Designing a minibinder against ribosomal silencing factor RsfS

The target is ribosomal silencing factor RsfS from Chloroflexota.

Target sequence: MNKLENSNSLDLSRRIVDIASDQKADDILLLDVRSQIYYTDFLVFFSMDTDRQINAVVRDIESQLKANGNTLYTKEGLAENGWVVMDFFDVIVHIFKPEVREIYQLEKFFEFGTELVRMI

Starting minibinder: MTKKEEVEEKLRSLQEDRTKLYEKLPKMSIEEIEEALKEHEEGYEKDKEFVKNVLKDDEEEREKKLPLLERKFNVVLNSILMVLAIKKKAQ

The predicted pose of the binder on its target:
């Protein structure tokens, strides 16, 4: 039994990154937070310009992950507010409009986790 | 209204409150965020007691709803703490 080599949560997070990238998301960031946050393994961040794009990527992530047995547990926020959070247990996804993301200066979160993916 | 439906209606009301919180968090001062954090923690304790009391005779439903409530609390708590840490560092 090799728990370090059988991380389904890493595969899940990379799938989410791929979906966001295919939908032309900006500033994609995947952080490994297993050493910092006890209730999840990975955080995925990315930006989309419009409500429609956020809603489309939310539906796509939820649909594709559900087809693979990964059910969305909770969702917070609304696209029109510029910040949506999707909780898949082992991976939490933060989706921002650029103006909200700029306020947060998310590069400062490198201090809380290990960066695995960064796409501009 | 059944006890299960009463809890689900409460959870929908809490979702609306959290949606408003996410809209406001980016615009809040540090002091406002610290107050929101305190209110979030106090509200969770009250909401947990509400669910326990309403579902006191329904262990199956209680075991479904309490972990959901706790998970939602933690996800939102992390978002509040994230914004607070960022704003404090920017000052």
């Amino acid at each position: 039994m090799n728990k370090l080599e059988n991380s389904n949560s890493l595969d899940l997070s990379r799938r989410i990154v791929d979906i966001a990238s295919d939908q032309k998301a900006d500033d994609i960031l995947l952080l490994d937070v297993r050493s910092q946050i006890y209730y999840t393994d990975f955080l995925v961040f990315f930006s989309m310009d419009t409500d429609r794009q956020i809603n489309a990527v939310v539906r796509d992530i939820e649909s594709q992950l559900k087809a693979n047995g990964n059910t969305l547990y909770t969702k917070e926020g609304l696209a029109e507010n510029g910040w949506v959070v999707m909780d898949f247990f082992d991976v939490i996804v933060h989706i921002f409009k650029p103006e909200v993301r700029e306020i947060y200066q998310l590069e400062k979160f490198f201090e809380f986790g290990t960066e695995l993916v960064r796409m501009i | 209204m059944t006890k299960k439906e009463e809890v689900e209606e409460k959870l929908r009301s809490l979702q609306e409150d959290r949606t408003k919180l996410y809209e406001k968090l980016p615009k809040m001062s540090i002091e406002e965020i610290e107050e929101a954090l305190k209110e979030h923690e106090e509200g969770y304790e009250k909401d947990k007691e509400f669910v326990k009391n309403v579902l006191k005779d329904d262990e199956e439903e209680r075991e479904k709803k309490l972990p959901l409530l706790e998970r939602k609390f933690n996800v939102v708590l992390n978002s509040i703490l994230m914004v607070l840490a960022i704003k404090k560092k920017a000052q």

Every structure and outcome here is a computational prediction, untested in the lab.

With aspartate in place of the binder's Pro67, is the design a stronger binder than the starting one, or a weaker one?

Prediction: Neither; it binds about equally well. Proline, in the binder's third helix, only grazes the target's Tyr73, and so does aspartate. Neither seems to contribute much at this edge of the interface, and Pro67 stays.

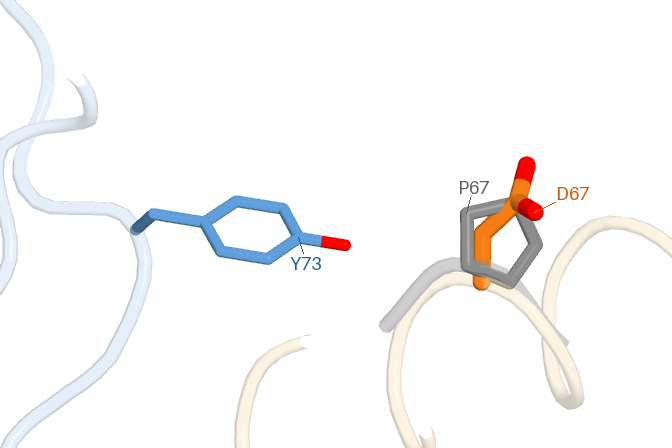
Aspartate in place of Pro67 beside the target's Tyr73, with the old side chain gray, the new one orange and target residues blue. Here and below, any dashes link polar atoms that lie close in one sampled model; a bond that most other predictions lack is treated as absent in the text.

Should I prioritize glutamate in place of the binder's Arg71?

Prediction: No; binding falls sharply. Arginine forms a salt bridge with the target's Asp87, hydrogen bonds to the backbone of its Tyr39 and Phe89, and rests against those rings and Tyr73. The variant cannot be placed reliably, probably because glutamate cannot donate those hydrogen bonds and would repel Asp87. Arg71 stays.

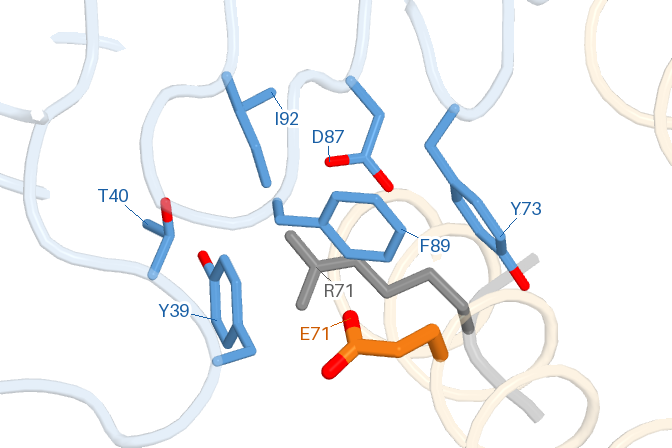
Glutamate in place of Arg71, with the target's Tyr39, Tyr73, Asp87 and Phe89.

Does aspartate in place of the binder's Glu23 leave binding unchanged?

Prediction: No, binding goes down. Glu23, in the first helix, lies against the target's Asn81. Aspartate keeps the charge but is a carbon shorter and less suited to helices. Either could matter, though the variant's position is too uncertain to tell. Glu23 is kept.

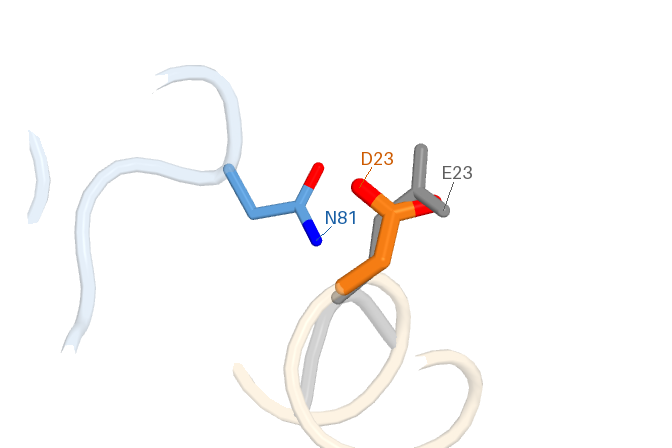
Aspartate in place of Glu23, near the target's Asn81.

With tyrosine in place of its Leu68, does the binder hold the target more tightly?

Prediction: Yes, more tightly. Leucine contacts the target's Tyr73, while tyrosine reaches both Tyr73 and Thr74. The broad ring probably covers more of this strand, enough to outweigh a lost contact between the binder's Val76 and the target's Glu76. This becomes the best design so far.

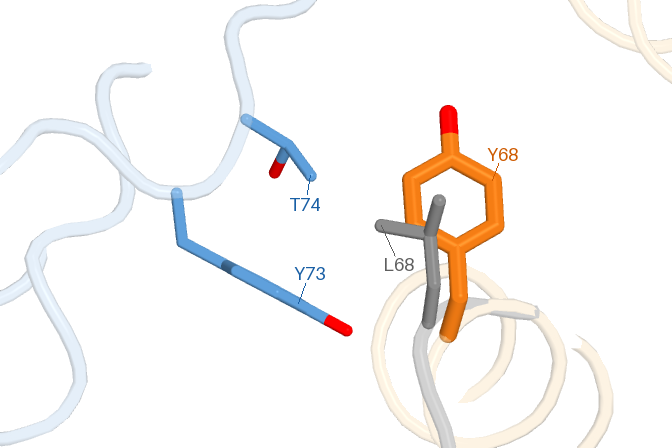
Tyrosine in place of Leu68, with the target's Tyr73 and Thr74.

If leucine went in place of the binder's Gln15, would the complex be more or less stable?

Prediction: Much less stable. Glutamine, in the first helix, hydrogen bonds to the target's Glu76. The leucine variant has no dependable binding position. A likely reason is that a hydrocarbon side chain offers nothing to the polar groups here. The change is dropped.

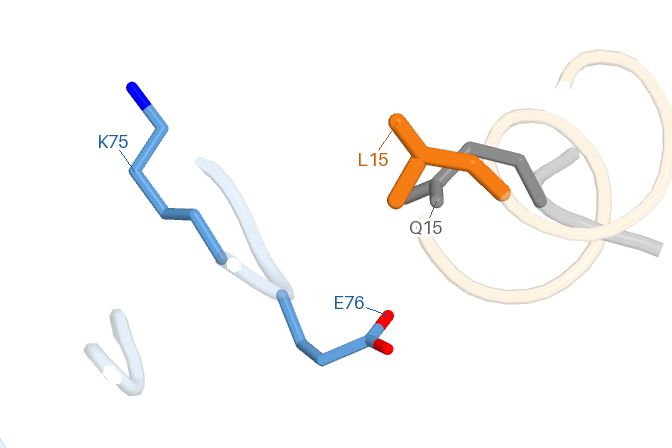
Leucine in place of Gln15, near the target's Lys75 and Glu76.

Could lysine in place of Gln15, together with isoleucine in place of Val75, cost the binder some of its grip?

Prediction: No, the grip tightens. Lysine trades glutamine's hydrogen bond to the target's Glu76 for one to the backbone of the target's Lys75, so position 15 still supplies a donor. In the third helix, valine hardly reaches the target, whereas the larger isoleucine fits against its Tyr39, Asp87 and Ile92.

Elsewhere, the binder's Glu70 and Lys72 gain hydrogen bonds to the target's Tyr38 and Thr74, respectively. The binder's Ile86 loses contact with the target's Phe109, and its Lys89 loses a salt bridge to the target's Glu111. Neither change is tested alone, so the credit belongs to the pair, and both are carried forward.

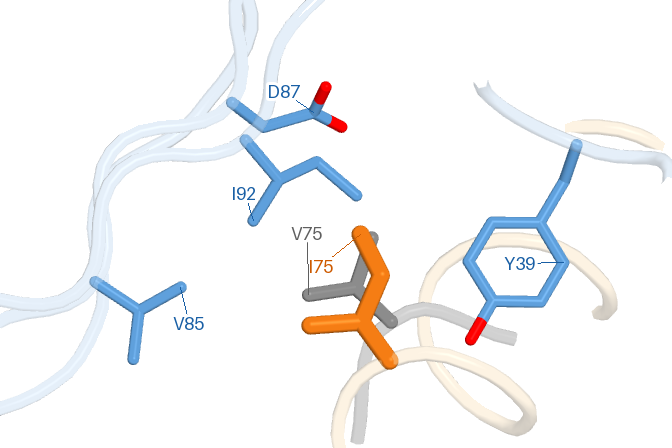
Isoleucine in place of Val75, with the target's Tyr39, Val85, Asp87 and Ile92.

Does lysine in place of the binder's Leu25 make a stronger or a weaker binder than the best design so far?

Prediction: A much weaker one. Leucine, in the first helix, sits against the target's Trp83, and the lysine variant finds no convincing fit. A charged group probably pays too much for giving up water beside that ring. Leu25 stays.

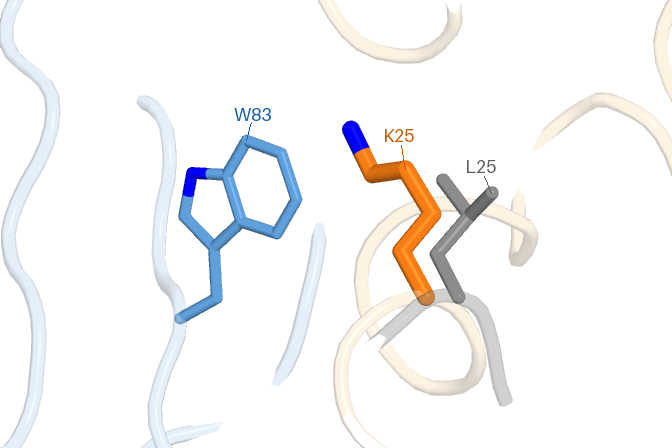
Lysine in place of Leu25 near the target's Trp83, overlaid on the earlier design's pose.

Is glutamate in place of the binder's Leu25 worth prioritizing?

Prediction: No; binding drops steeply. Glutamate swaps the nonpolar surface facing the target's Trp83 for a carboxylate, and the model cannot settle on a complex. Since both signs of charge fare badly, the loss of leucine's oily contact is a plausible common cause. The change is discarded.

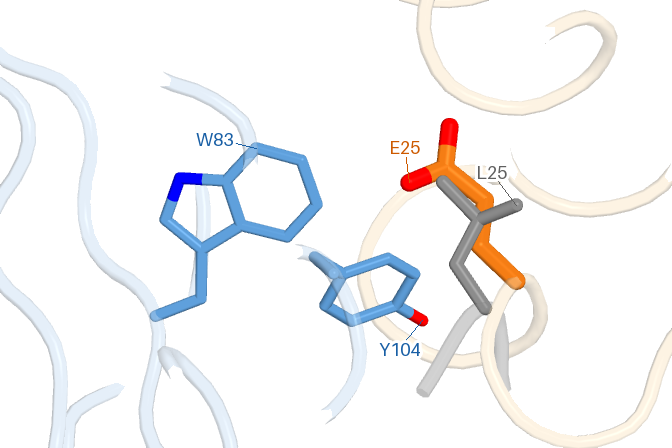
Glutamate in place of Leu25, with the target's Trp83 and Tyr104.

Does binding stay the same with lysine in place of the binder's Glu70?

Prediction: No, it goes down a long way. Glutamate hydrogen bonds to the target's Tyr38, on a loop. Lysine reverses the charge and cannot accept a hydrogen bond, which may explain the loss, although the variant's own contacts are uncertain. Glu70 is retained.

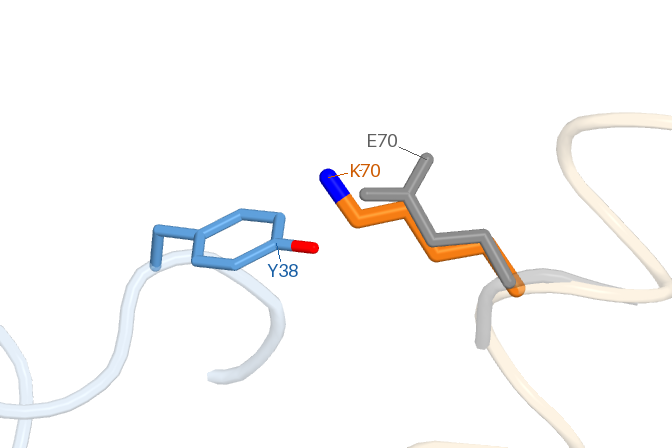
Lysine in place of Glu70 near the target's Tyr38, overlaid on the earlier design's pose.

With arginine in place of Leu25 and tyrosine in place of Leu81, does the binder attach more tightly than the best design so far?

Prediction: No, far less tightly. Before the changes, Leu25 contacts the target's Trp83 and Leu81, in the third helix, just brushes its Phe109. Afterward there is no trustworthy arrangement to inspect. The result fits the earlier trouble with charge at position 25, but tyrosine may share the blame. Neither is kept.

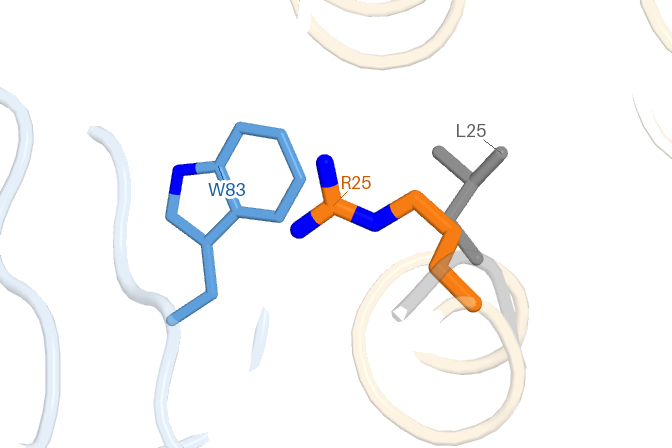
Arginine in place of Leu25 near the target's Trp83, overlaid on the earlier design's pose.

If glutamate went in place of the binder's Arg71, this time in the best design so far, would the complex be more or less stable?

Prediction: Far less stable. Arginine still pairs with the target's Asp87 and hydrogen bonds to the backbone of its Tyr39 and Phe89. With glutamate, the binding position is again unresolved. The gains made elsewhere apparently cannot replace this anchor, so Arg71 remains.

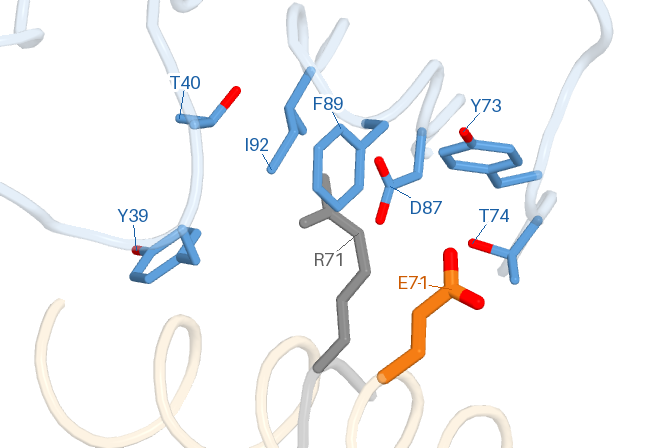
Glutamate in place of Arg71, among the target's Tyr39, Tyr73, Asp87 and Phe89.

Could methionine in place of Leu25, along with phenylalanine in place of Leu81, weaken the binder's hold?

Prediction: Yes, the hold loosens. Methionine preserves the contact with the target's Trp83, while phenylalanine turns a glancing touch on its Phe109 into no consistent contact. The loss is milder than with charged residues at position 25, perhaps because methionine is nonpolar and close to leucine in size. This step cannot separate the two changes, and both leucines stay.

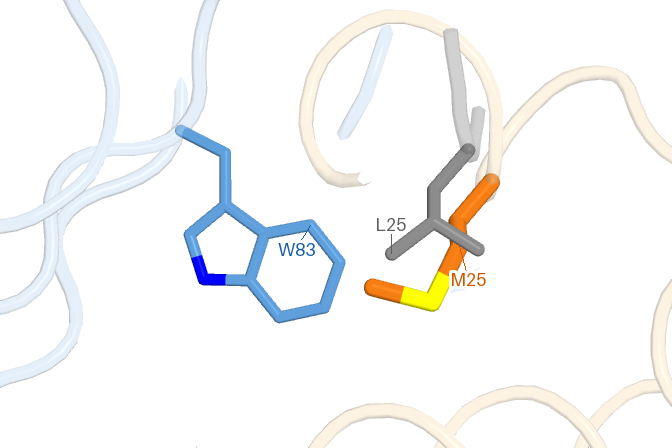
Methionine in place of Leu25, beside the target's Trp83.

With glutamine in place of Tyr68 and isoleucine in place of Glu70, is the binder stronger or weaker?

Prediction: Much weaker. Where tyrosine covers the target's Tyr73 and Thr74, glutamine only skims Tyr73. Isoleucine gives up the hydrogen bond to the target's Tyr38 and makes no lasting contact instead. The binder's Lys72 also loses its salt bridge to the target's Glu76, and the target's Phe109 loses the binder's Met82 while regaining its Ile86. Either change could drive the loss, and both are dropped.

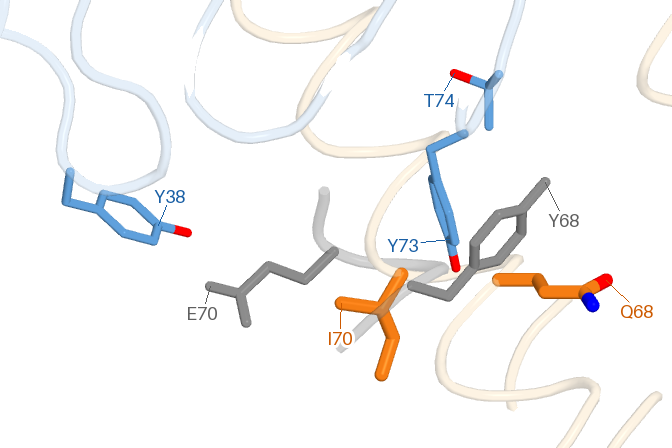
Glutamine in place of Tyr68 and isoleucine in place of Glu70, with the target's Tyr38, Tyr73 and Thr74.

Should tryptophan in place of the binder's Leu25 be a priority?

Prediction: No; binding falls heavily. Leucine's fit against the target's Trp83 gives way to a complex that cannot be modelled with confidence. Tryptophan is largely nonpolar but much bulkier, which suggests that size matters here as well as oiliness. Leu25 is kept.

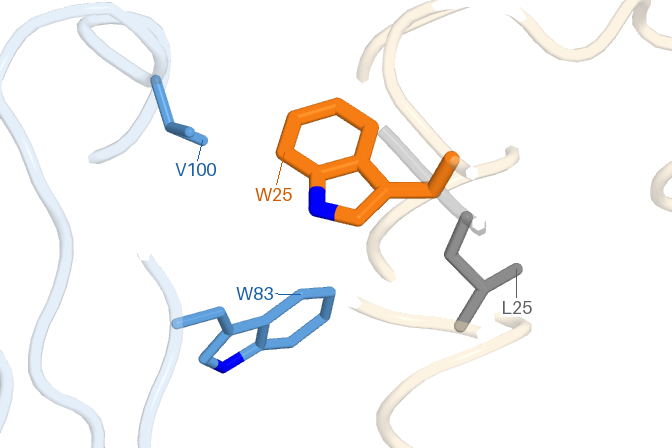
Tryptophan in place of Leu25 near the target's Trp83 and Val100, overlaid on the earlier design's pose.

Does phenylalanine in place of the binder's Asn78 leave binding as it is?

Prediction: No, binding goes up. Asparagine, in the third helix, makes only faint contact with the target's Tyr39, Phe109 and Phe110. Phenylalanine nestles among the target's Ile37, Leu43, Phe45, His94, Phe109 and Phe110. It appears to fill a largely hydrophobic pocket that the small polar residue leaves open. Although the binder's Ile75 loses contact with the target's Tyr39, this becomes the best design so far.

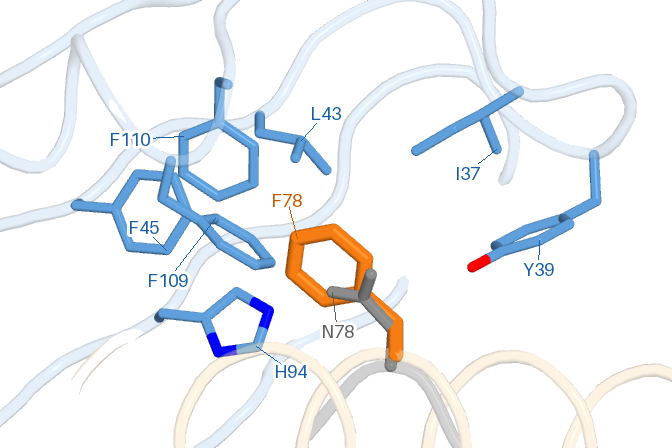
Phenylalanine in place of Asn78, with the target's Ile37, Leu43, Phe45, His94, Phe109 and Phe110.

With tyrosine in place of its Met82, does the binder grip the target more tightly?

Prediction: No, much less tightly. Methionine, one helical turn beyond the binder's Phe78, contacts the target's Phe45, Trp83, Leu106, Phe109 and Phe110. Tyrosine keeps only Leu106 and Phe109. Its rigid ring and polar tip probably cannot follow a space that flexible methionine fits. Met82 stays.

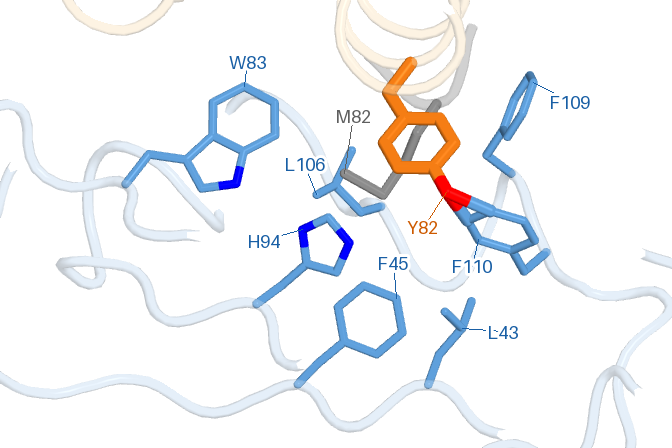
Tyrosine in place of Met82, with the target's Phe45, Trp83, Leu106, Phe109 and Phe110.

The best design overall has lysine in place of Gln15, tyrosine in place of Leu68, isoleucine in place of Val75 and phenylalanine in place of Asn78. Its interface is modelled with confidence, and it is predicted to bind far better than the starting design.

Final minibinder: MTKKEEVEEKLRSLKEDRTKLYEKLPKMSIEEIEEALKEHEEGYEKDKEFVKNVLKDDEEEREKKLPYLERKFNIVLFSILMVLAIKKKAQ

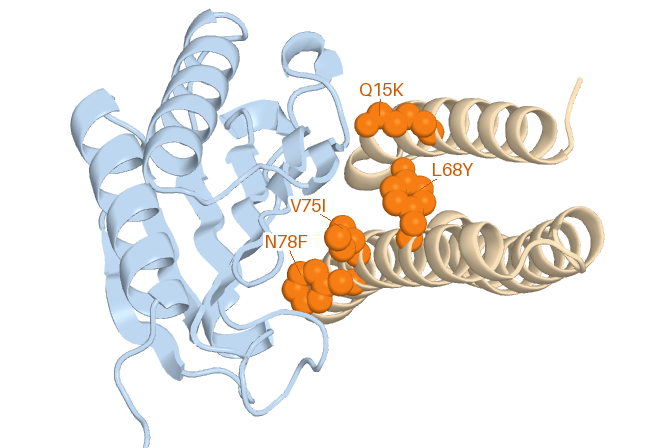
The whole final complex, with the target pale blue, the binder pale orange and the side chains that differ from the start as orange spheres.

Against RsfS, the predictions favor closely fitted nonpolar side chains on the binder's first and third helices. Phenylalanine at 78 suits the pocket around the target's Phe45, Phe109 and Phe110, with flexible methionine at 82 beside it. Leucine at 25 suits the target's Trp83, and tyrosine at 68 suits its Tyr73. Isoleucine at 75 fits against the target's Ile92, though its benefit is seen only together with lysine at 15.

They also favor specific polar partners on the binder: arginine at 71 for the target's Asp87 and nearby backbone, glutamate at 70 for its Tyr38, and a hydrogen bond donor at 15 near its Lys75 and Glu76. The predictions argue against reversing the charge at binder positions 70 or 71, putting leucine at 15, shortening Glu23, placing charge or great bulk at 25, and putting tyrosine at 82.